# Fitting a nanobody to an acyl carrier protein

How does a binder cover greasy side chains without stranding the charged and polar groups beside them? That is the problem posed by this acyl carrier protein from Micromonospora, where leucine and methionine share a surface of helices and loops with acids and arginines. The structures and binding changes described here are a computational model's predictions, not observations.

Target, possibly one domain of the protein: MPEHPTHPLLTVANFVEVFETCYRSVTRIDRSVAPTDRLQDLRIDSLHLMEILVALEEHYRIRLVDNEEVARVESVSELHHLVAQQLDERAEAA

Starting nanobody: QVQLVETGGGLVQPGGSLRLSCTASGFKRPIYFWTWYRQAPGKQRELVAVINVAKDETNYTDSVRGRFTISRDNTKNMVYLQMNSLKPEDTAVYYCNVLLSRSWGQGTQVTVSS

Predicted complex (target, then binder):
């Protein structure tokens, strides 16, 4: 089986752009987002979070499994880490 | 295999109450995120309520806030939806799920009609 191609480096800037698109779609709020922004300060509750996670899964073609770390995510940078981690794990499994 | 089973639906008059139950089985790890969805005829499935167990947080879509309460049994893989002050607009098939699972149960029908 041929080795799966290595995914491009997921930069913070690239992730924030994708996150802003998902955020605007889910919350209807059009604002700039910084990596250090906390989800609570962006008015993201757990119901919004669920919808944003679905959108991120679709965009990156990953599975964000039900685990404590995903459920506890509190900032945009933490969410970037979780997505990057899943992309790395998918590449390693391939 | 992951299995979700919803029960407790029925026919009720406006202003009435129902309590839905959901059992989840086949999971290999703790469930940190419980959800309820509903799907009315001709409409897309919509998220109604969530429990984030890791943050001890519940939340609801605006149309049910103050009328519905999601809860779980800490000793079991069960989640509940207490539905009070039911309206005809609440008529739907109700489904439970967990964070980002693509498996669905058959749901339980709730019908609110005079």

Numbering runs sequentially along each chain, without an antibody scheme. Every variant is compared with its parent, the best design so far. All edits are in the nanobody, whose binding loops are CDR1, CDR2 and CDR3.

## 1. Positions 33, 52 and 54

What happens with tryptophan in place of Phe33 in CDR1, plus leucine in place of Asn52 and valine in place of Ala54 in CDR2?

Result: The variant is far inferior by the score, and no reliable pose emerges. In the parent, Phe33 packs on target Ser46, Met50 and Ala71, and Ala54 on Ala71 and Arg72. Asn52 hydrogen-bonds to target Ser46 and the Ala71 backbone, which leucine's side chain cannot do, but the three edits cannot be judged separately here.

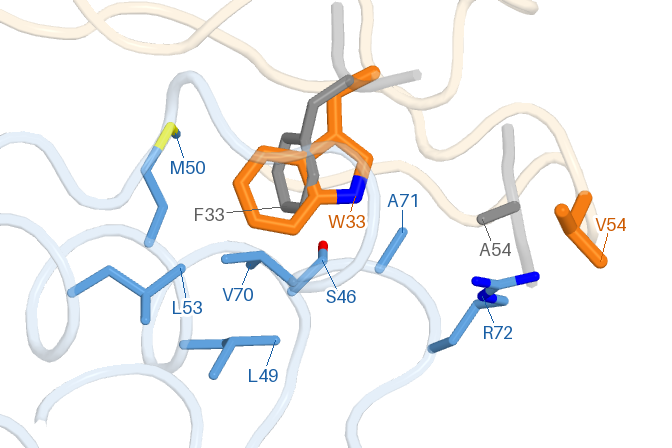
Tryptophan in place of Phe33 and valine in place of Ala54 near target Ser46, Met50, Ala71 and Arg72, with old side chains gray, new ones orange and target residues blue. Here and below, any dashes link polar atoms that lie close in one sampled model; the discussion ignores those that don't recur across predictions.

## 2. Positions 31, 32 and 100

How about phenylalanine in place of Ile31 and asparagine in place of Tyr32 in CDR1, with isoleucine in place of Leu100 in CDR3?

Result: The modelled interaction gets weaker. Phe31 reaches target Asn67, and Asn32 hydrogen-bonds to Asn67 and Glu68, where tyrosine packed. Ile100 keeps target Glu57 and Leu64 but loses Met50, Leu53 and Val54. That lost nonpolar cover may outweigh the gains.

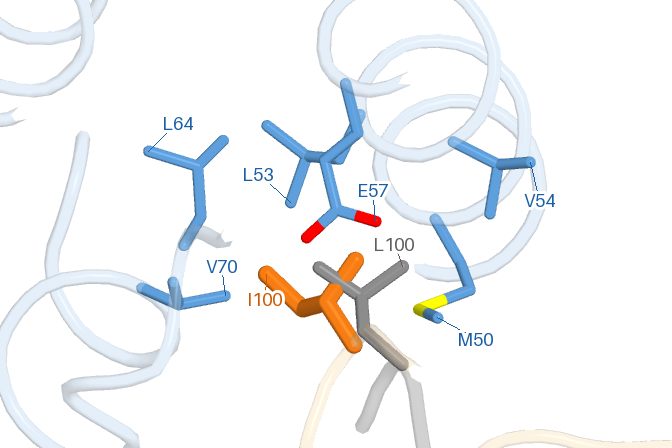
Isoleucine in place of Leu100, with target Met50, Leu53, Val54, Glu57 and Leu64.

## 3. Position 50

What does one extra carbon do, with isoleucine in place of Val50 in CDR2?

Result: By the score, this variant is far inferior. Isoleucine packs on target Ser46 and Leu47 just as valine does, but the binder's framework Leu47 loses target Met50, and binder Asn59 stops packing on Asp45. A snug spot may be passing the extra bulk on to its neighbours.

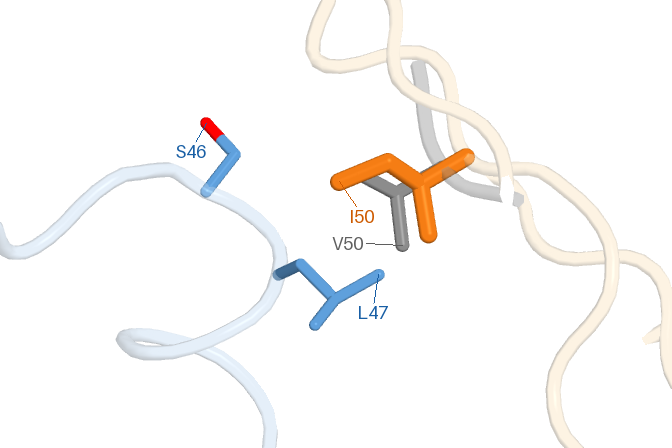
Isoleucine in place of Val50, beside target Ser46 and Leu47.

## 4. Positions 29, 32 and 59

What follows from leucine in place of Arg29 and lysine in place of Tyr32 in CDR1, with leucine in place of Asn59 in CDR2?

Result: The modelled interaction becomes much weaker, leaving no trustworthy pose. The parent's Arg29 rests on target Val65, Tyr32 on Asn67 and Glu68, and Asn59 hydrogen-bonds to Asp45. Losing the ring or the hydrogen bond could each matter.

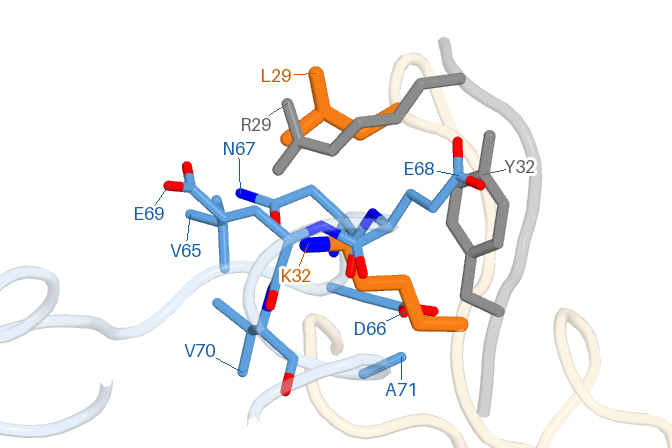
Lysine in place of Tyr32 and leucine in place of Arg29, laid onto the parent's pose near target Val65, Asp66, Asn67 and Glu68.

## 5. Position 30

What about lysine in place of Pro30 in CDR1?

Result: The variant is about level by the score, and the parent stays. Both side chains only graze target Asp66, so the new positive charge apparently finds no firm partner.

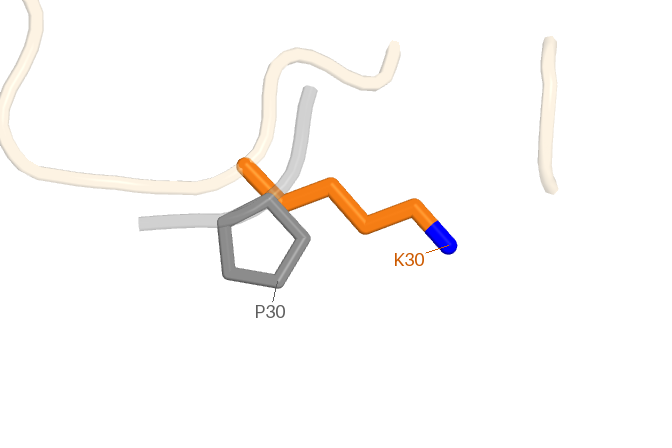
Lysine in place of Pro30, with no target residue close enough to draw.

## 6. Position 55

How does the design respond to glutamine in place of Lys55 in CDR2?

Result: The modelled interaction weakens greatly, and the pose becomes uncertain. Lys55 lies along target Arg72 and hydrogen-bonds to the Val73 backbone. Glutamine can also donate hydrogen bonds, so lysine's reach or charge is probably what counts.

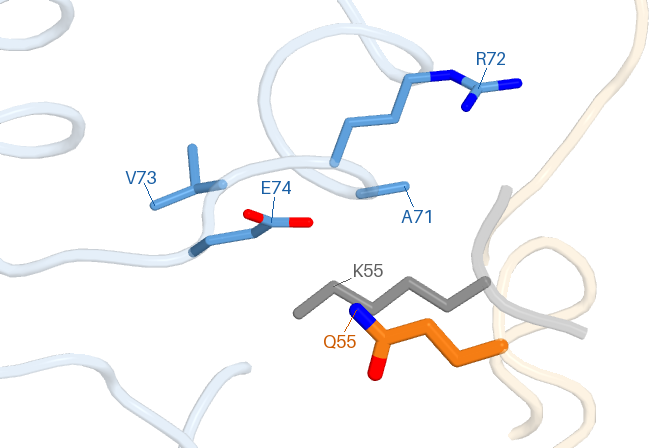
Glutamine in place of Lys55, with target Ala71, Arg72, Val73 and Glu74.

## 7. Positions 33, 52 and 100

What comes of an edit in each loop: tyrosine in place of Phe33, arginine in place of Asn52 and tyrosine in place of Leu100?

Result: This combination is far inferior by the score and has no dependable pose. It alters both Phe33 and Leu100, which cover target Met50, and puts a long cation where Asn52 bridges target Ser46 and Ala71. Any of these could be responsible.

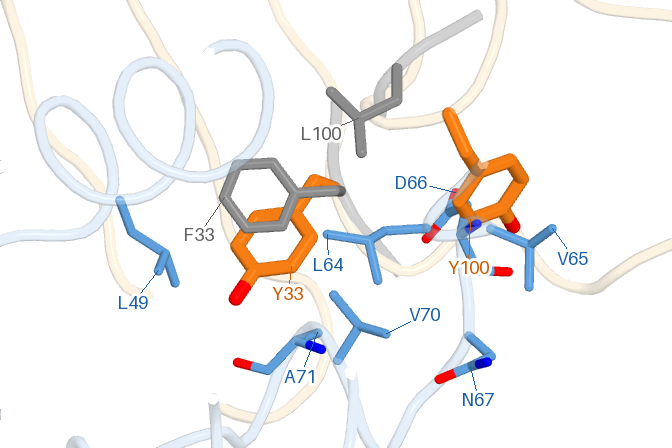
Tyrosine in place of both Leu100 and Phe33, laid onto the parent's pose near target Leu49, Leu64, Val65 and Ala71.

## 8. Positions 52, 59 and 102

What happens with valine in place of Asn52 and lysine in place of Asn59 in CDR2, plus glutamine in place of Arg102 in CDR3?

Result: A much weaker modelled interaction follows, with no settled pose. Valine cannot make Asn52's side-chain hydrogen bonds, and glutamine cannot make Arg102's salt bridge to target Glu57. Lysine might suit target Asp45, Asn59's partner, but any benefit is hidden.

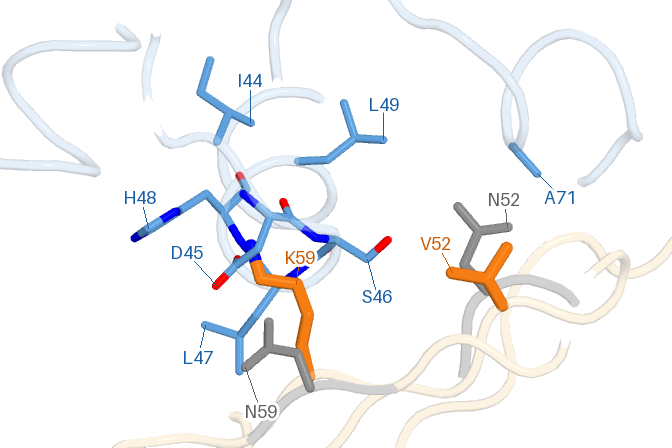
Valine in place of Asn52 and lysine in place of Asn59, laid onto the parent's pose near target Asp45, Ser46 and Ala71.

## 9. Position 54

What does tyrosine in place of Ala54 do in CDR2?

Result: It is inferior by the score. The ring still packs on target Ala71 and Arg72, but this position's backbone hydrogen bond to Arg72 goes, as does Asn52's bond to target Ser46. New CDR1 contacts, including a salt bridge from Arg29 to target Asp66, do not compensate. The ring may be large enough to shift the loop.

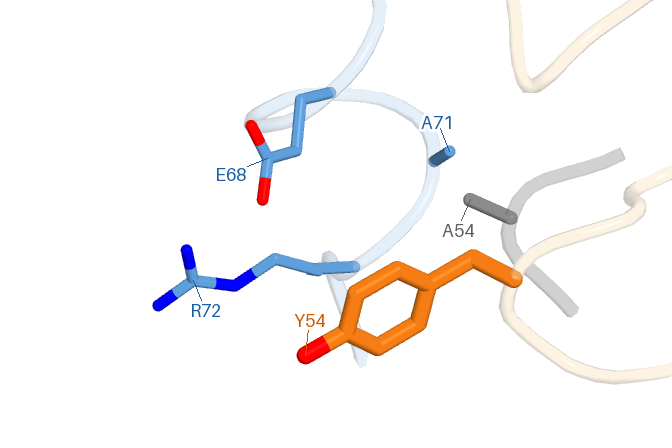
Tyrosine in place of Ala54, with target Glu68, Ala71 and Arg72.

## 10. Positions 29, 33 and 100

How about glycine in place of Arg29 and tryptophan in place of Phe33 in CDR1, with arginine in place of Leu100 in CDR3?

Result: The modelled interaction gets stronger, and all three edits pass into the new parent. Trp33 keeps phenylalanine's partners and adds target Leu49 and Leu53. Gly29 lets go of target Val65, while Arg100 trades leucine's packing for a hydrogen bond from its own backbone to target Arg63. Binder Asn52 loses its bond to Ser46. The broader ring is a plausible source of the gain, though this variant does not isolate it.

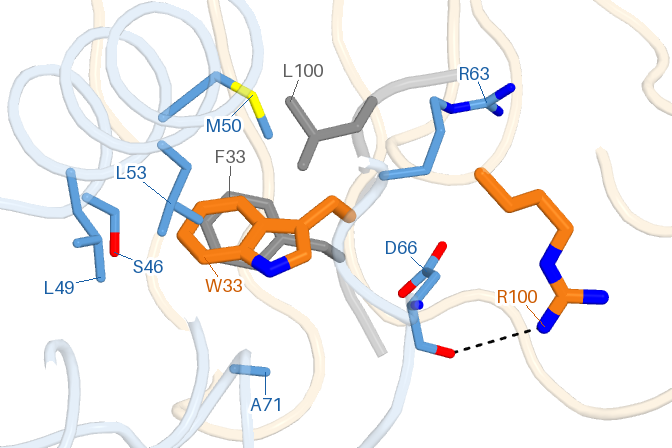
Tryptophan in place of Phe33 and arginine in place of Leu100, with target Leu49, Met50, Leu53 and Arg63.

## 11. Position 54

On this parent, what does valine in place of Ala54 do in CDR2?

Result: The variant is superior by the score and becomes the parent. Valine packs on target Glu68 as well as Ala71 and Arg72, and binder Trp33 shifts from target Ser46 to Val65. Backbone hydrogen bonds from this position to target Arg72 and from Tyr32 to Asp66 are lost. A compact branch seems to fill space here that tyrosine overfills.

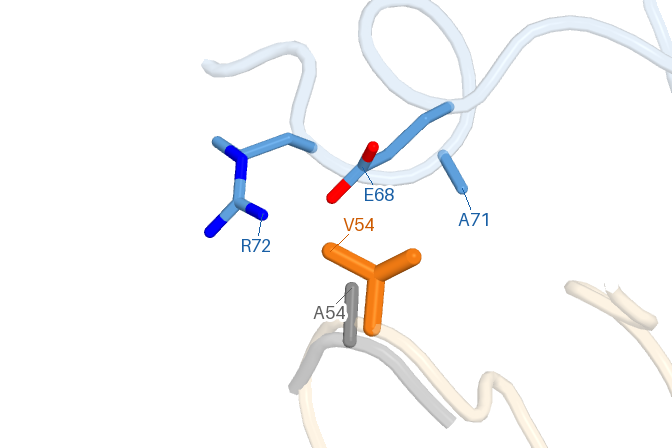
Valine in place of Ala54, with target Glu68, Ala71 and Arg72.

## 12. Position 52

What does leucine in place of Asn52 do in CDR2 on its own?

Result: The modelled interaction gets far weaker. Leucine packs on target Ser46 and Ala71 but gives up the hydrogen bond to the Ala71 backbone, and binder Glu57 loses its bond to Ser46. These polar groups appear to need a polar partner. This edit may also explain the first variant, whose other two edits are now in the parent.

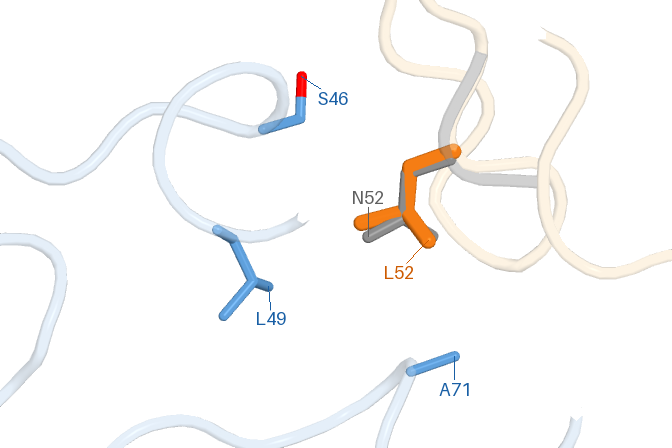
Leucine in place of Asn52, with target Ser46, Leu49 and Ala71.

## 13. Position 99

What follows from asparagine in place of Leu99 in CDR3?

Result: A stronger modelled interaction makes this variant the parent. By now Leu99 only brushes target Arg63 and Val65, whereas asparagine settles against Asp66. Binder Trp33 and Asn52 both regain target Ser46, and Arg100 packs on Val65. A small amide probably suits this acidic edge better than an underused leucine.

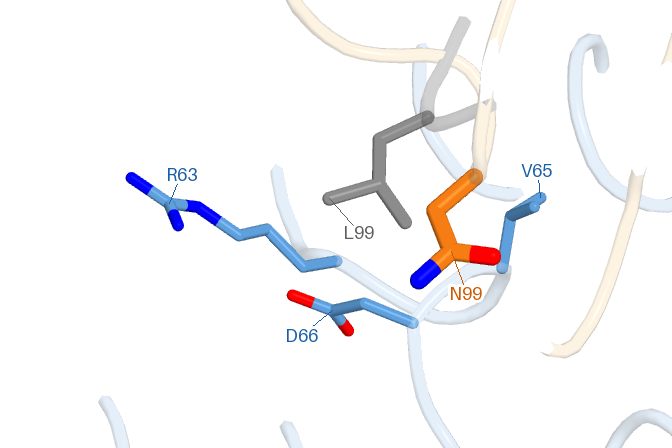
Asparagine in place of Leu99, with target Arg63, Val65 and Asp66.

## 14. Position 33

What happens on returning to the original CDR1 residue, with phenylalanine in place of Trp33?

Result: The variant is inferior by the score, so tryptophan stays. Phenylalanine keeps target Met50, Val65 and Ala71 and picks up Leu53, but loses Ser46 and Leu49. This single edit credits tryptophan directly, probably because its double ring spans more of the patch.

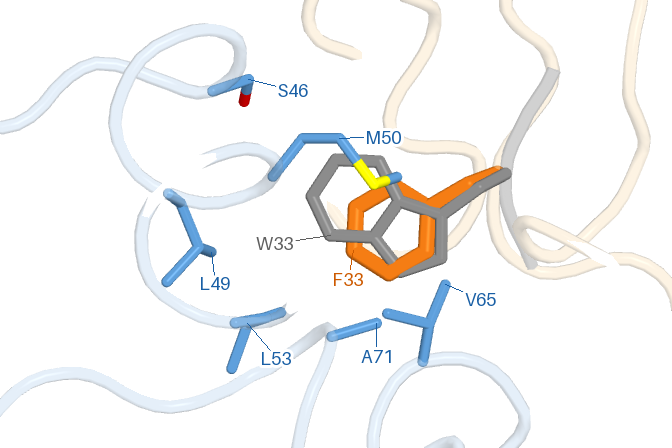
Phenylalanine in place of Trp33, with target Ser46, Leu49, Met50, Leu53, Val65 and Ala71.

## 15. Position 59

How does histidine in place of Asn59 fare in CDR2?

Result: The modelled interaction is essentially unchanged, and asparagine is kept. Histidine loses the hydrogen bond to target Asp45 but packs on both Asp45 and Ser46, apparently an even trade.

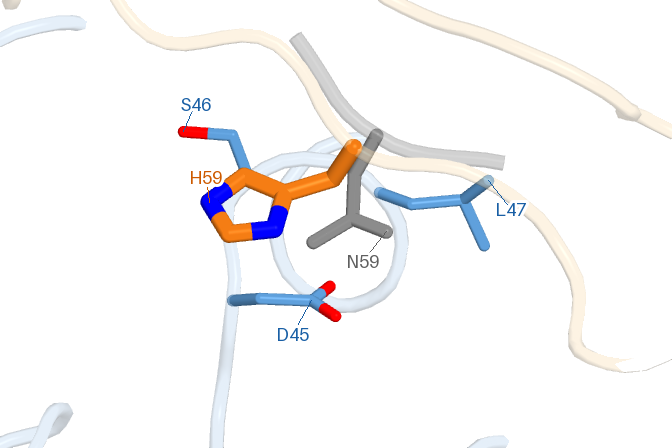
Histidine in place of Asn59, with target Asp45, Ser46 and Leu47.

## 16. Positions 33, 54 and 99

What about isoleucine in place of Trp33, methionine in place of Val54 and tryptophan in place of Asn99, one in each loop?

Result: By the score, the variant is far inferior. Trp99 touches a broad stretch of the target, including Met50, Leu53 and Val65, and Met54 keeps valine's partners. Yet Ile33 no longer reaches target Ser46 or Leu49, and Asn52 loses its bond to Ser46. Extra contact from CDR3 seems unable to replace what is lost there.

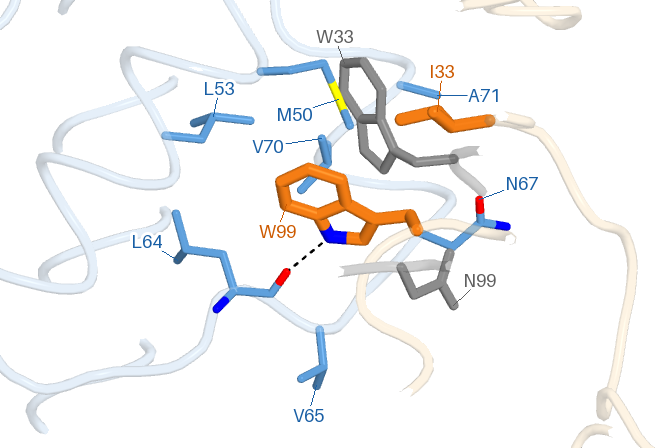
Isoleucine in place of Trp33 and tryptophan in place of Asn99, with target Met50, Leu53, Val65 and Ala71.

## 17. Positions 33, 57 and 99

What comes of threonine in place of Trp33 in CDR1, aspartate in place of Glu57 in CDR2 and leucine in place of Asn99 in CDR3?

Result: The modelled interaction is much weaker, and no convincing pose remains. Threonine is probably too small for tryptophan's patch, aspartate may fall short of Glu57's partner, target Ser46, and leucine undoes an earlier gain. Their shares cannot be separated.

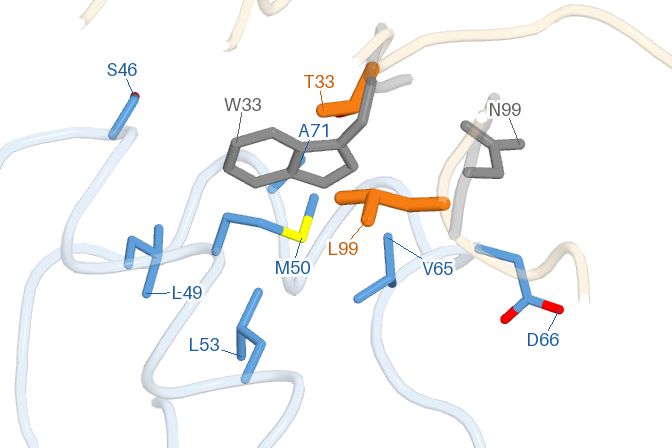
Threonine in place of Trp33 and leucine in place of Asn99, laid onto the parent's pose near target Leu49, Met50, Val65 and Asp66.

## 18. Position 33

What does arginine in place of Trp33 do in CDR1?

Result: It is far inferior by the score, with no credible pose. Tryptophan's partners, target Ser46, Leu49, Met50, Val65 and Ala71, are uncharged and mostly nonpolar. Burying a positive charge among them is likely to be costly.

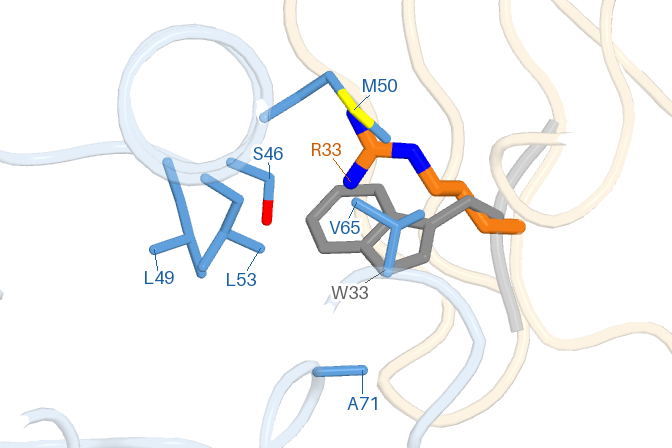
Arginine in place of Trp33, laid onto the parent's pose near target Ser46, Leu49, Met50, Val65 and Ala71.

## The best design

Variant 13 is the best overall, carrying Gly29, Trp33, Val54, Asn99 and Arg100. It is far superior to the start by the score, and its interface is predicted with confidence.

Final nanobody: QVQLVETGGGLVQPGGSLRLSCTASGFKGPIYWWTWYRQAPGKQRELVAVINVVKDETNYTDSVRGRFTISRDNTKNMVYLQMNSLKPEDTAVYYCNVNRSRSWGQGTQVTVSS

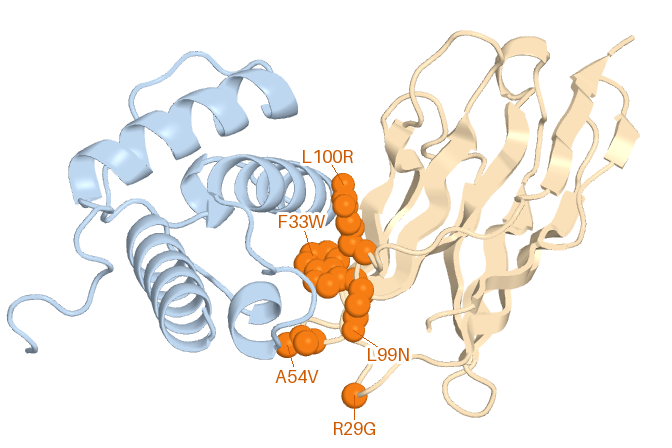
The whole final complex, with the target pale blue, the binder pale orange and side chains that differ from the start as orange spheres.

## What this target wants from a binder

The predictions favor a broad aromatic side chain at binder position 33, preferably tryptophan, covering target Leu49, Met50, Val65 and Ala71. Framework Leu47 and Val50 extend that cover over target Leu47 and Met50. Arg100 ends up against target Met50, Val54 and Val65, though its own contribution, like that of Gly29, is never isolated.

Around this core, they favor well-placed polar groups. Asn52 bridges target Ser46 and the Ala71 backbone, Lys55 reaches the Val73 backbone, and binder Glu57 also holds Ser46. Position 54 does best with compact valine, and position 99 with asparagine beside target Asp66. Position 59 accepts asparagine or histidine against target Asp45, and position 30 tolerates lysine.

The predictions argue against a smaller or positively charged side chain at 33, extra bulk at 50, leucine at 52, tyrosine at 54 and glutamine at 55. Added contact tends to help only when the central packing and the CDR2 side-chain hydrogen bonds largely survive it.